The surface this nanobody covers is a largely helical face of GspS, the type II secretion system pilot lipoprotein from Serratia, where hydrophobic side chains lie among polar and charged ones. Every structure and outcome here is a model's prediction, with no experiment behind it.

The target: MKKLILLSFVSCNILLTGCATSTQSNTDPTLNGQHQQQLAALIAGSEYLKENCQRSDIPAMSVLTKTAISEAKKKQWPVDETLSDTLPTEARNIINRLNQDPTPVAQKCAYFNQSLATFIEASRRQ

The starting nanobody: QVQLVESGGGLVQAGGSLRLSCGASGTNFLLFPTGWYRQASGKQRELVASIISFDRTNYADSVKGRFTISRDNAKNTVYLQMNSLKPEDTAVYYCKAQIWRDFGGGDYWGQGTQVTVSS

Predicted complex (target, then binder):
């Protein structure tokens, strides 16, 4: 079991599920939906930091969106033409839920400052 | 360092219930998709339940109506409530999270917790 989990970690460059790379990446809408949610979460968490955690250094949502798409391309995730429009919409939905979530704001700020640091740094270099 | 730790597995009679917990350190479940997978001996690992977004969940057909996934963000913990357990639910159960903590991101798995359902 642990050896199988370790192989999953090691096979990041085989993340395309080995030999089924061209087939799964083209025909797996569940995987694409998960990728879009991850990208929208990066944007939403970064915008939350800007609005609630005094992170005025974080760029505008349009820059965050471009950065998320650029990072998806580097990871060889599917990127279609609608993504620049759908990501900000999904991110706003996540932001609304973050604002309604009862977790203390200070705790959310600590979580996002830690988990989004690399993405935010990339966005500031645009 | 991201770590996921499952607990709550054990031996239970058919028709019984268990609640699995997955705690996270080094990250949080608030933004990122999480789920439970299981692997029976000699079989491929399969999805059982997931939280795809804040409030959107997904279940395998074999567990719908019996299993419930939930999240406690303040405790940074994801649960799987398993009711009306059957012998075919016997497996090692794994927690998985998809996290963008560092560049490169990826899937993180717990060590697994054994669930054994006796008839």
């Amino acid at each position: 079991m642990k050896k199988l989990i370790l192989l999953s970690f090691v096979s990041c460059n085989i993340l395309l599920t080995g030999c089924a790379t061209s087939t799964q990446s083209n025909t797996d809408p569940t995987l694409n939906g998960q990728h879009q949610q991850q990208l929208a979460a990066l944007i939403a968490g970064s915008e939350y930091l800007k609005e609630n955690c005094q992170r005025s250094d974080i760029p505008a949502m349009s820059v965050l969106t471009k950065t998320a798409i650029s990072e998806a391309k580097k990871k060889q995730w599917p990127v279609d033409e609608t993504l620049s429009d759908t990501l900000p919409t999904e991110a706003r939905n996540i932001i609304n839920r973050l604002n309604q979530d009862p977790t203390p704001v200070a705790q959310k700020c600590a979580y996002f400052n830690q988990s989004l640091a690399t993405f935010i740094e990339a966005s500031r270099r645009q | 360092q991201v770590q996921l730790v499952e607990s709550g597995g054990g031996l239970v009679q058919a028709g019984g219930s268990l609640r699995l917990s997955c705690g996270a350190s080094g990250t949080n479940f608030l933004l990122f998709p999480t789920g439970w997978y299981r692997q029976a001996s000699g079989k491929q690992r399969e999805l059982v339940a997931s939280i795809i977004s804040f409030d959107r969940t997904n279940y395998a057909d074999s567990v719908k109506g019996r299993f419930t996934i939930s999240r406690d963000n303040a405790k940074n913990t994801v649960y799987l409530q398993m009711n009306s357990l059957k012998p075919e639910d016997t497996a090692v159960y794994y927690c998985k999270a998809q996290i963008w903590r560092d560049f490169g991101g990826g899937d993180y798995w717990g060590q697994g917790t054994q669930v054994t359902v006796s008839s």

Residues are numbered sequentially along each chain, not by an antibody scheme. Each mutation is made in the binder and judged against the working design, the best so far.

## Leu30Phe

In CDR1, Leu30 rests against the target's Leu98, Lys108 and Phe112. Is predicted binding lower or higher after Leu30Phe?

Lower. The mutant cannot be placed reliably on the target. Both side chains are hydrophobic, so perhaps the rigid ring fits less well than leucine.

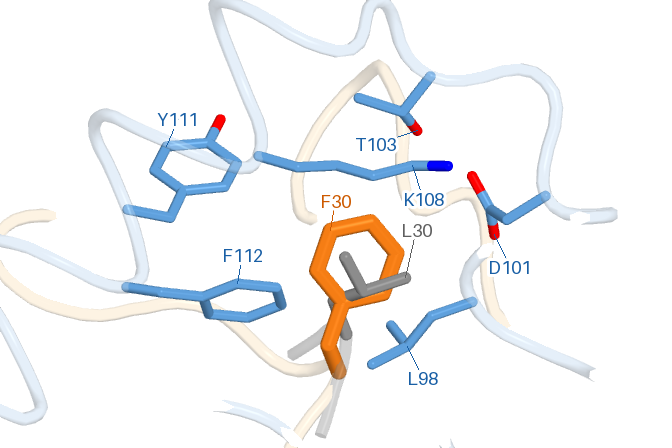
Leu30Phe near target Leu98, Lys108 and Phe112, with the old side chain gray, the new one orange and target residues blue. The close-ups each come from a single predicted structure, whose polar contacts are dashed; the text follows the consensus of the predictions, so the two can differ.

## Asn28Ile

Nearby, the binder's Asn28 lies against target Tyr111. Is the Asn28Ile mutant expected to hold on as well as before?

No, less well, and its position becomes uncertain. Isoleucine branches close to the backbone and may not suit the loop's shape here.

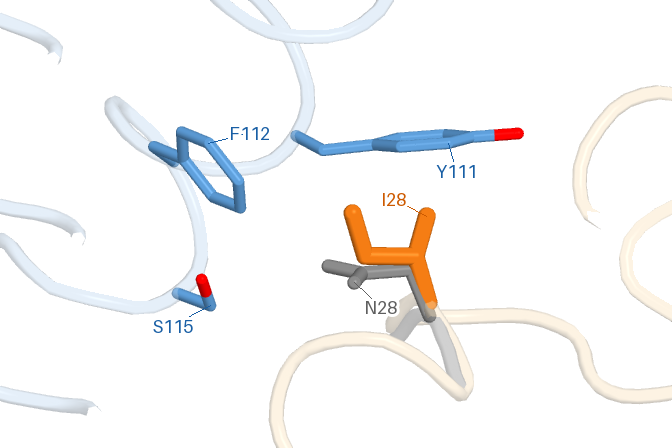
Asn28Ile, laid onto the earlier pose, near target Tyr111, Phe112 and Ser115.

## Gly26Phe

Gly26, also in CDR1, only grazes target Gln114. If Gly26Phe were the only difference, would computed binding stay the same?

No, it would decrease. No dependable pose emerges, and there may be too little room for a ring.

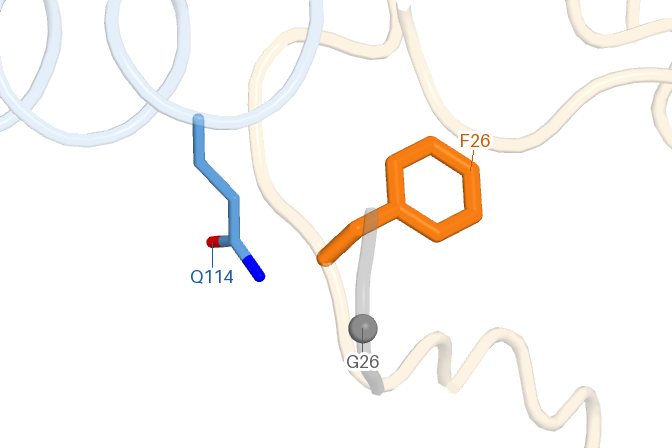
Gly26Phe, laid onto the earlier pose, near target Gln114.

## Tyr108Phe

Tyr108 in CDR3 has no consistent contact with the target. Does Tyr108Phe, which removes its hydroxyl, lose or gain predicted affinity?

It loses affinity, and the modelled complex is again uncertain. The contacts do not explain why.

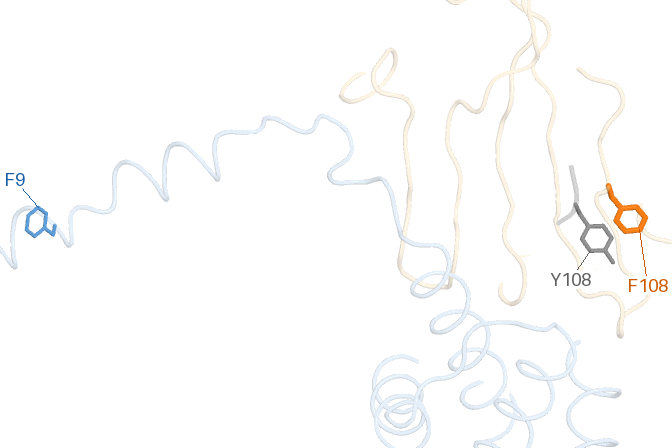
Tyr108Phe, shown with target Phe9.

## Gly105Phe

Gly105 in CDR3 just brushes target Lys75. Would you expect the model to find Gly105Phe beneficial, detrimental or neutral?

Beneficial, by a large margin, and this becomes the working design. The ring settles against the target's Gln38, Leu42 and Trp77, while its backbone hydrogen-bonds to Lys75.

The pose also shifts. Among other changes, binder Trp100 leaves target Trp77 and gains a hydrogen bond to Thr118, and binder Gln98 loses its bond to target Gln38. Covering hydrophobic surface that glycine cannot reach probably outweighs the losses.

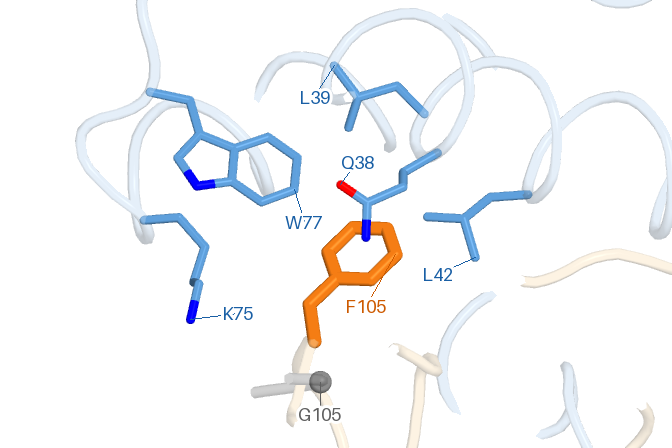
Gly105Phe with target Gln38, Leu39, Leu42, Lys75 and Trp77.

## Trp100Arg

Besides its bond to Thr118, Trp100 in CDR3 now touches the target's Leu42, Glu71 and Phe119. Is modelled binding lower or higher after Trp100Arg?

Much lower, with no trustworthy pose. Arginine could in principle pair with the glutamate, but a flexible, charged chain is probably a poor substitute for a broad ring against leucine and phenylalanine.

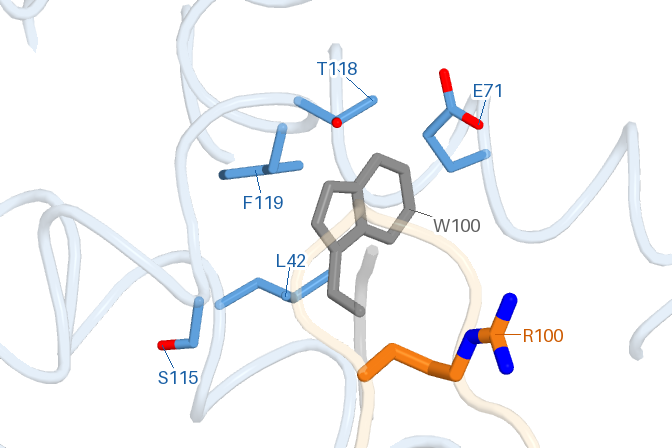
Trp100Arg with target Leu42, Glu71, Thr118 and Phe119.

## Gly26Ser

The binder's Gly26 still makes only glancing contact with target Gln114. Is the Gly26Ser mutant predicted to hold on as well as before?

Yes, about as well, and the working design keeps glycine. Serine hardly reaches Gln114 either. This edge position seems to tolerate a small side chain without gaining from it.

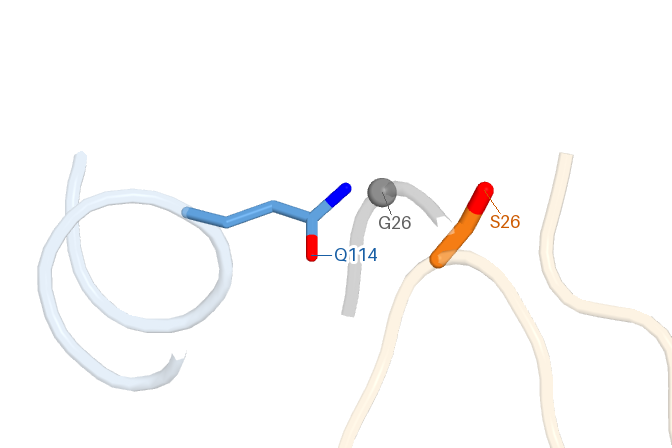
Gly26Ser beside target Gln114.

## Phe105Met

The binder's Phe105 sits against target Gln38, Leu42 and Trp77, with a backbone bond to Lys75. With Phe105Met alone, would predicted binding stay the same?

No, it would fall sharply. Methionine keeps Gln38 and Trp77 but misses Leu42, and the Lys75 bond passes to binder Phe103. In CDR1, Leu31 and Pro33 each lose a contact. Hydrophobicity alone appears insufficient, and the ring's breadth and stiffness likely matter.

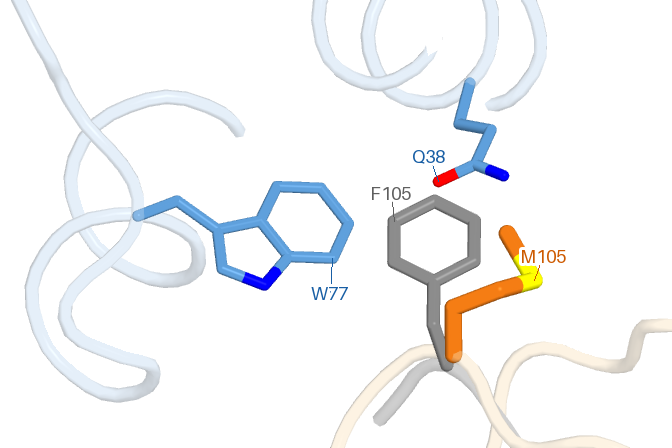
Phe105Met with target Gln38 and Trp77, the old binder laid onto the new pose.

## Phe32Trp

Phe32 in CDR1 falls just short of firm contact with the target's Leu42, Ser115 and Leu116. Does Phe32Trp lose or gain computed affinity?

It gains, and we carry it forward. Tryptophan presses on target Ala41, Leu42 and Leu116, and binder Phe105 now reaches target Leu39, although binder Phe103 loses a backbone bond to target Thr118. The larger ring seems to fill space that phenylalanine leaves open.

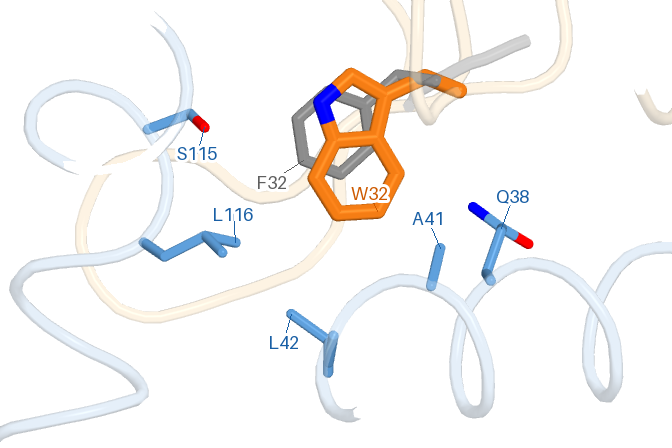
Phe32Trp with target Ala41, Leu42, Ser115 and Leu116.

## Leu31Ile

Next door, binder Leu31 touches the target's Ala41, Gly45, Leu98, Phe112 and Leu116. Is Leu31Ile beneficial, detrimental or neutral in the prediction?

Beneficial, so it joins the working design. Isoleucine trades Gly45 and Leu116 for target Ile94, and its backbone hydrogen-bonds to target Gln37. The binder's Thr27, Trp32 and Asn28 backbone all gain hydrogen bonds to target Tyr111, while its Ala74 and Trp100 each lose one elsewhere. Since size is unchanged, the different branching probably reseats CDR1.

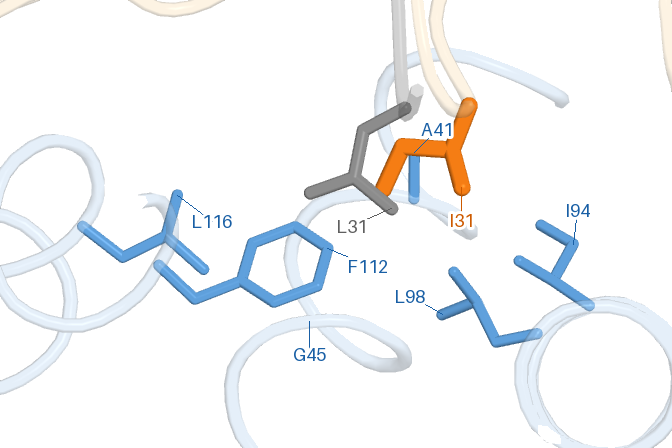
Leu31Ile with target Ala41, Gly45, Ile94, Leu98, Phe112 and Leu116.

## Trp32Phe

Binder Trp32 now contacts target Gln38, Ala41, Leu42 and Leu116 and hydrogen-bonds to Tyr111. With Ile31 in place, is predicted binding lower or higher after Trp32Phe?

Lower. Phenylalanine keeps only Ala41 and Leu42, and has no ring NH to offer Tyr111. Binder Thr27 loses its Tyr111 bond too, and bonds regained by binder Ala74 and Trp100 apparently do not compensate. Tryptophan is favored with either leucine or isoleucine beside it, plausibly for its greater reach.

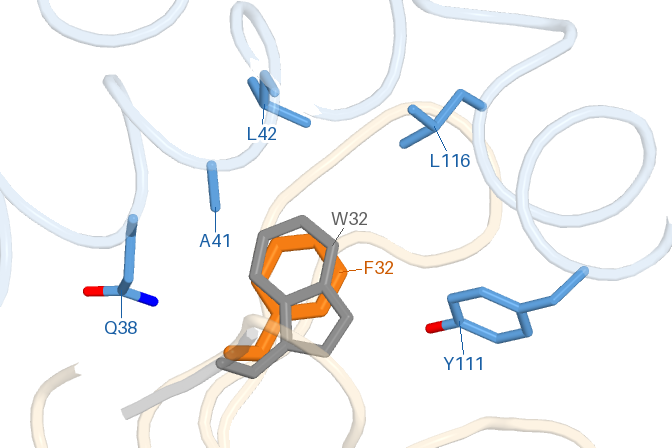
Trp32Phe with target Gln38, Ala41, Leu42, Tyr111 and Leu116.

## Ile31Tyr

Binder Ile31 nestles among target Ala41, Ile94, Leu98 and Phe112, its backbone bonded to Gln37. Is the Ile31Tyr mutant expected to hold on as well as before?

No, less well. Tyrosine keeps all these contacts and even adds a hydrogen bond to the Ala41 backbone, while binder Trp32 loses target Gln38. The contacts explain little here, though a bulky, polar-tipped ring may sit awkwardly in this hydrophobic patch.

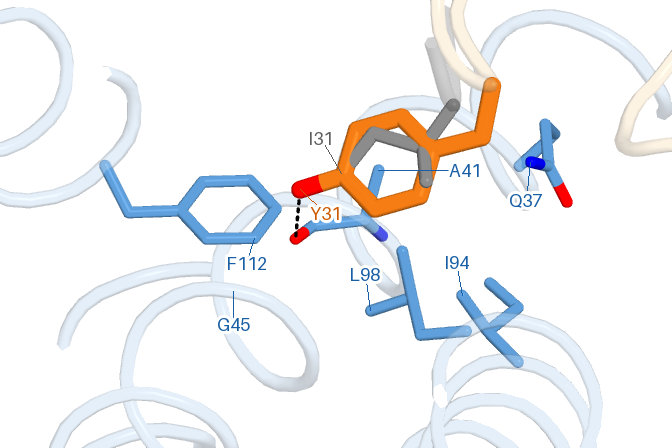
Ile31Tyr with target Gln37, Ala41, Ile94, Leu98 and Phe112.

## Ser53Leu

Ser53 in CDR2 lightly touches target Gln37. If Ser53Leu were the only change, would modelled binding stay the same?

No, it would decrease. Leucine does reach target Gln37 and Ile94, but the binder's Ile31 and Pro33 lose Gln37, and its Trp32 loses Gln38. The added bulk seems to make its contacts at the expense of CDR1.

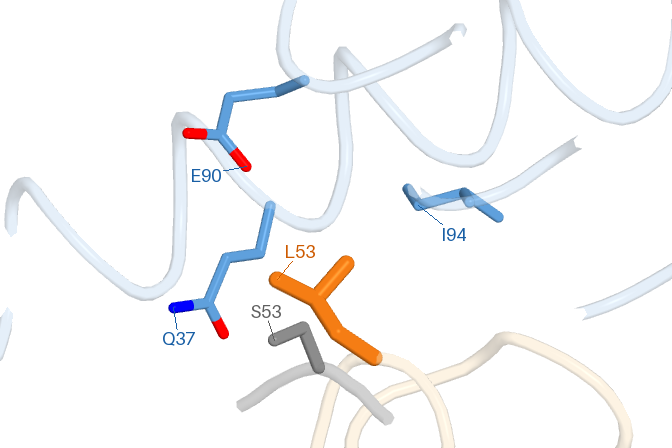
Ser53Leu with target Gln37, Glu90 and Ile94.

## Phe103Tyr

Phe103 in CDR3 leans on target Thr118. Does Phe103Tyr lose or gain predicted affinity?

Neither, and phenylalanine stays. Tyrosine makes the same contact, and its hydroxyl apparently finds no partner.

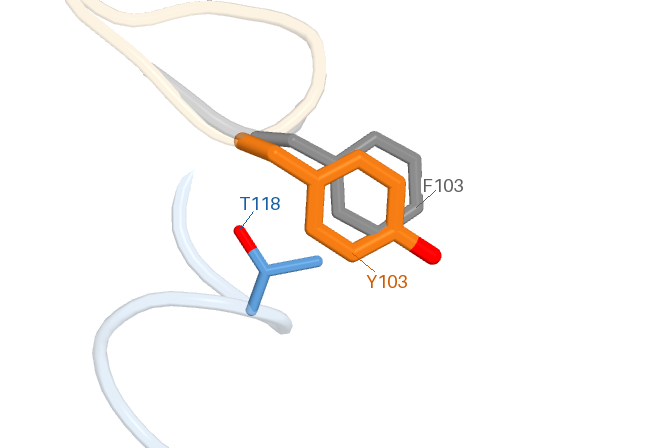
Phe103Tyr against target Thr118.

## Phe54Tyr

Phe54 in CDR2 lies along target Arg97. Would you call Phe54Tyr beneficial, detrimental or neutral for computed binding?

Beneficial, and it enters the working design. The ring stays on Arg97, and the residue now also touches and hydrogen-bonds to target Asp101. The likely difference from position 103 is that this hydroxyl has an acceptor within reach.

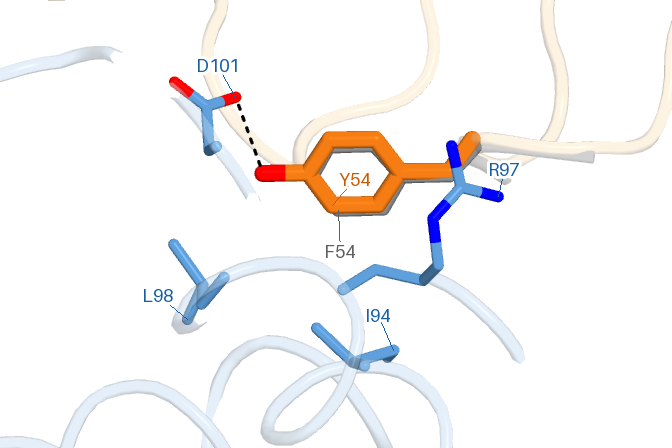
Phe54Tyr with target Ile94, Arg97, Leu98 and Asp101.

## Tyr54Asp

Binder Tyr54 thus spans target Arg97 and Asp101. Is predicted binding lower or higher after Tyr54Asp?

Lower. Aspartate leaves both partners, lying instead against target Asn93 and Ile94, close to the negative charge of Glu90. The binder's Ile31 and Trp32 also lose contacts. Charge repulsion and the missing ring probably both contribute.

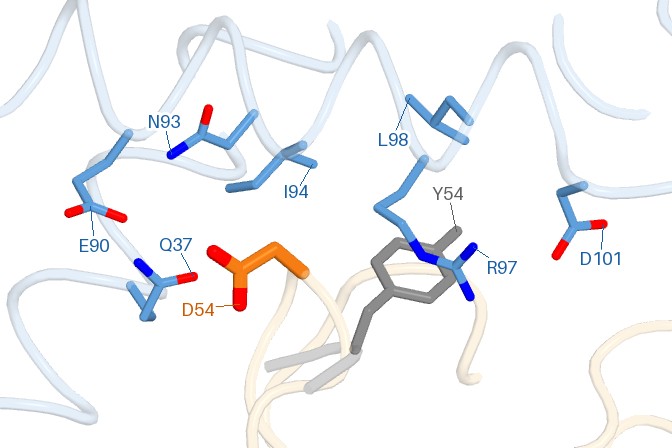
Tyr54Asp with target Glu90, Asn93, Ile94, Arg97 and Asp101.

## What the target favors

The best design carries Leu31Ile, Phe32Trp, Phe54Tyr and Gly105Phe. It is predicted to bind far better than the start, and its interface is modelled with confidence.

Its sequence: QVQLVESGGGLVQAGGSLRLSCGASGTNFLIWPTGWYRQASGKQRELVASIISYDRTNYADSVKGRFTISRDNAKNTVYLQMNSLKPEDTAVYYCKAQIWRDFGFGDYWGQGTQVTVSS

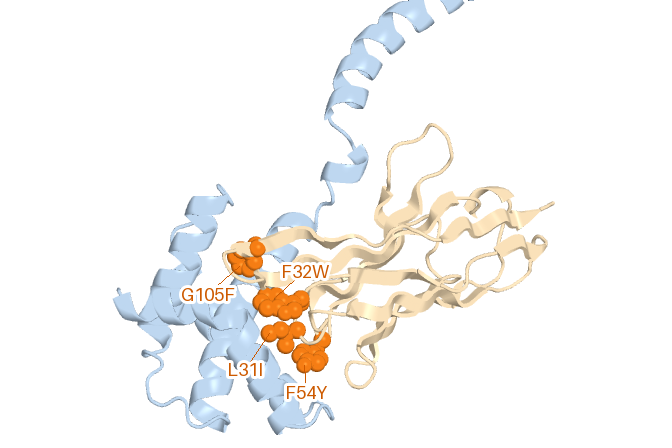
The whole final complex, with the target pale blue, the binder pale orange and side chains that differ from the start as orange spheres.

The predictions favor broad aromatic side chains around the target's Leu42. Binder Phe105, the largest single gain, covers it together with Leu39 and Trp77, binder Trp100 links it to Leu116 and Phe119, and binder Trp32 adds Ala41. Against target Leu98 and Phe112, they favor aliphatic side chains, with leucine at binder position 30 and isoleucine at 31.

Polar groups appear useful where they have a partner. Binder Thr27, Asn28 and Trp32 hydrogen-bond to target Tyr111, and binder Tyr54 to target Asp101. The binder's Asp55 and Arg56 form salt bridges with target Arg97 and Glu90, though no mutant tests them.

The predictions disfavor replacing the binder's rings with arginine at 100, methionine at 105 or aspartate at 54. They also advise against rings at 26, 30 and 31, isoleucine at 28, leucine at 53 and, for unclear reasons, phenylalanine at 108. Overall, they favor added bulk where it fills open hydrophobic space and leaves CDR1 well seated.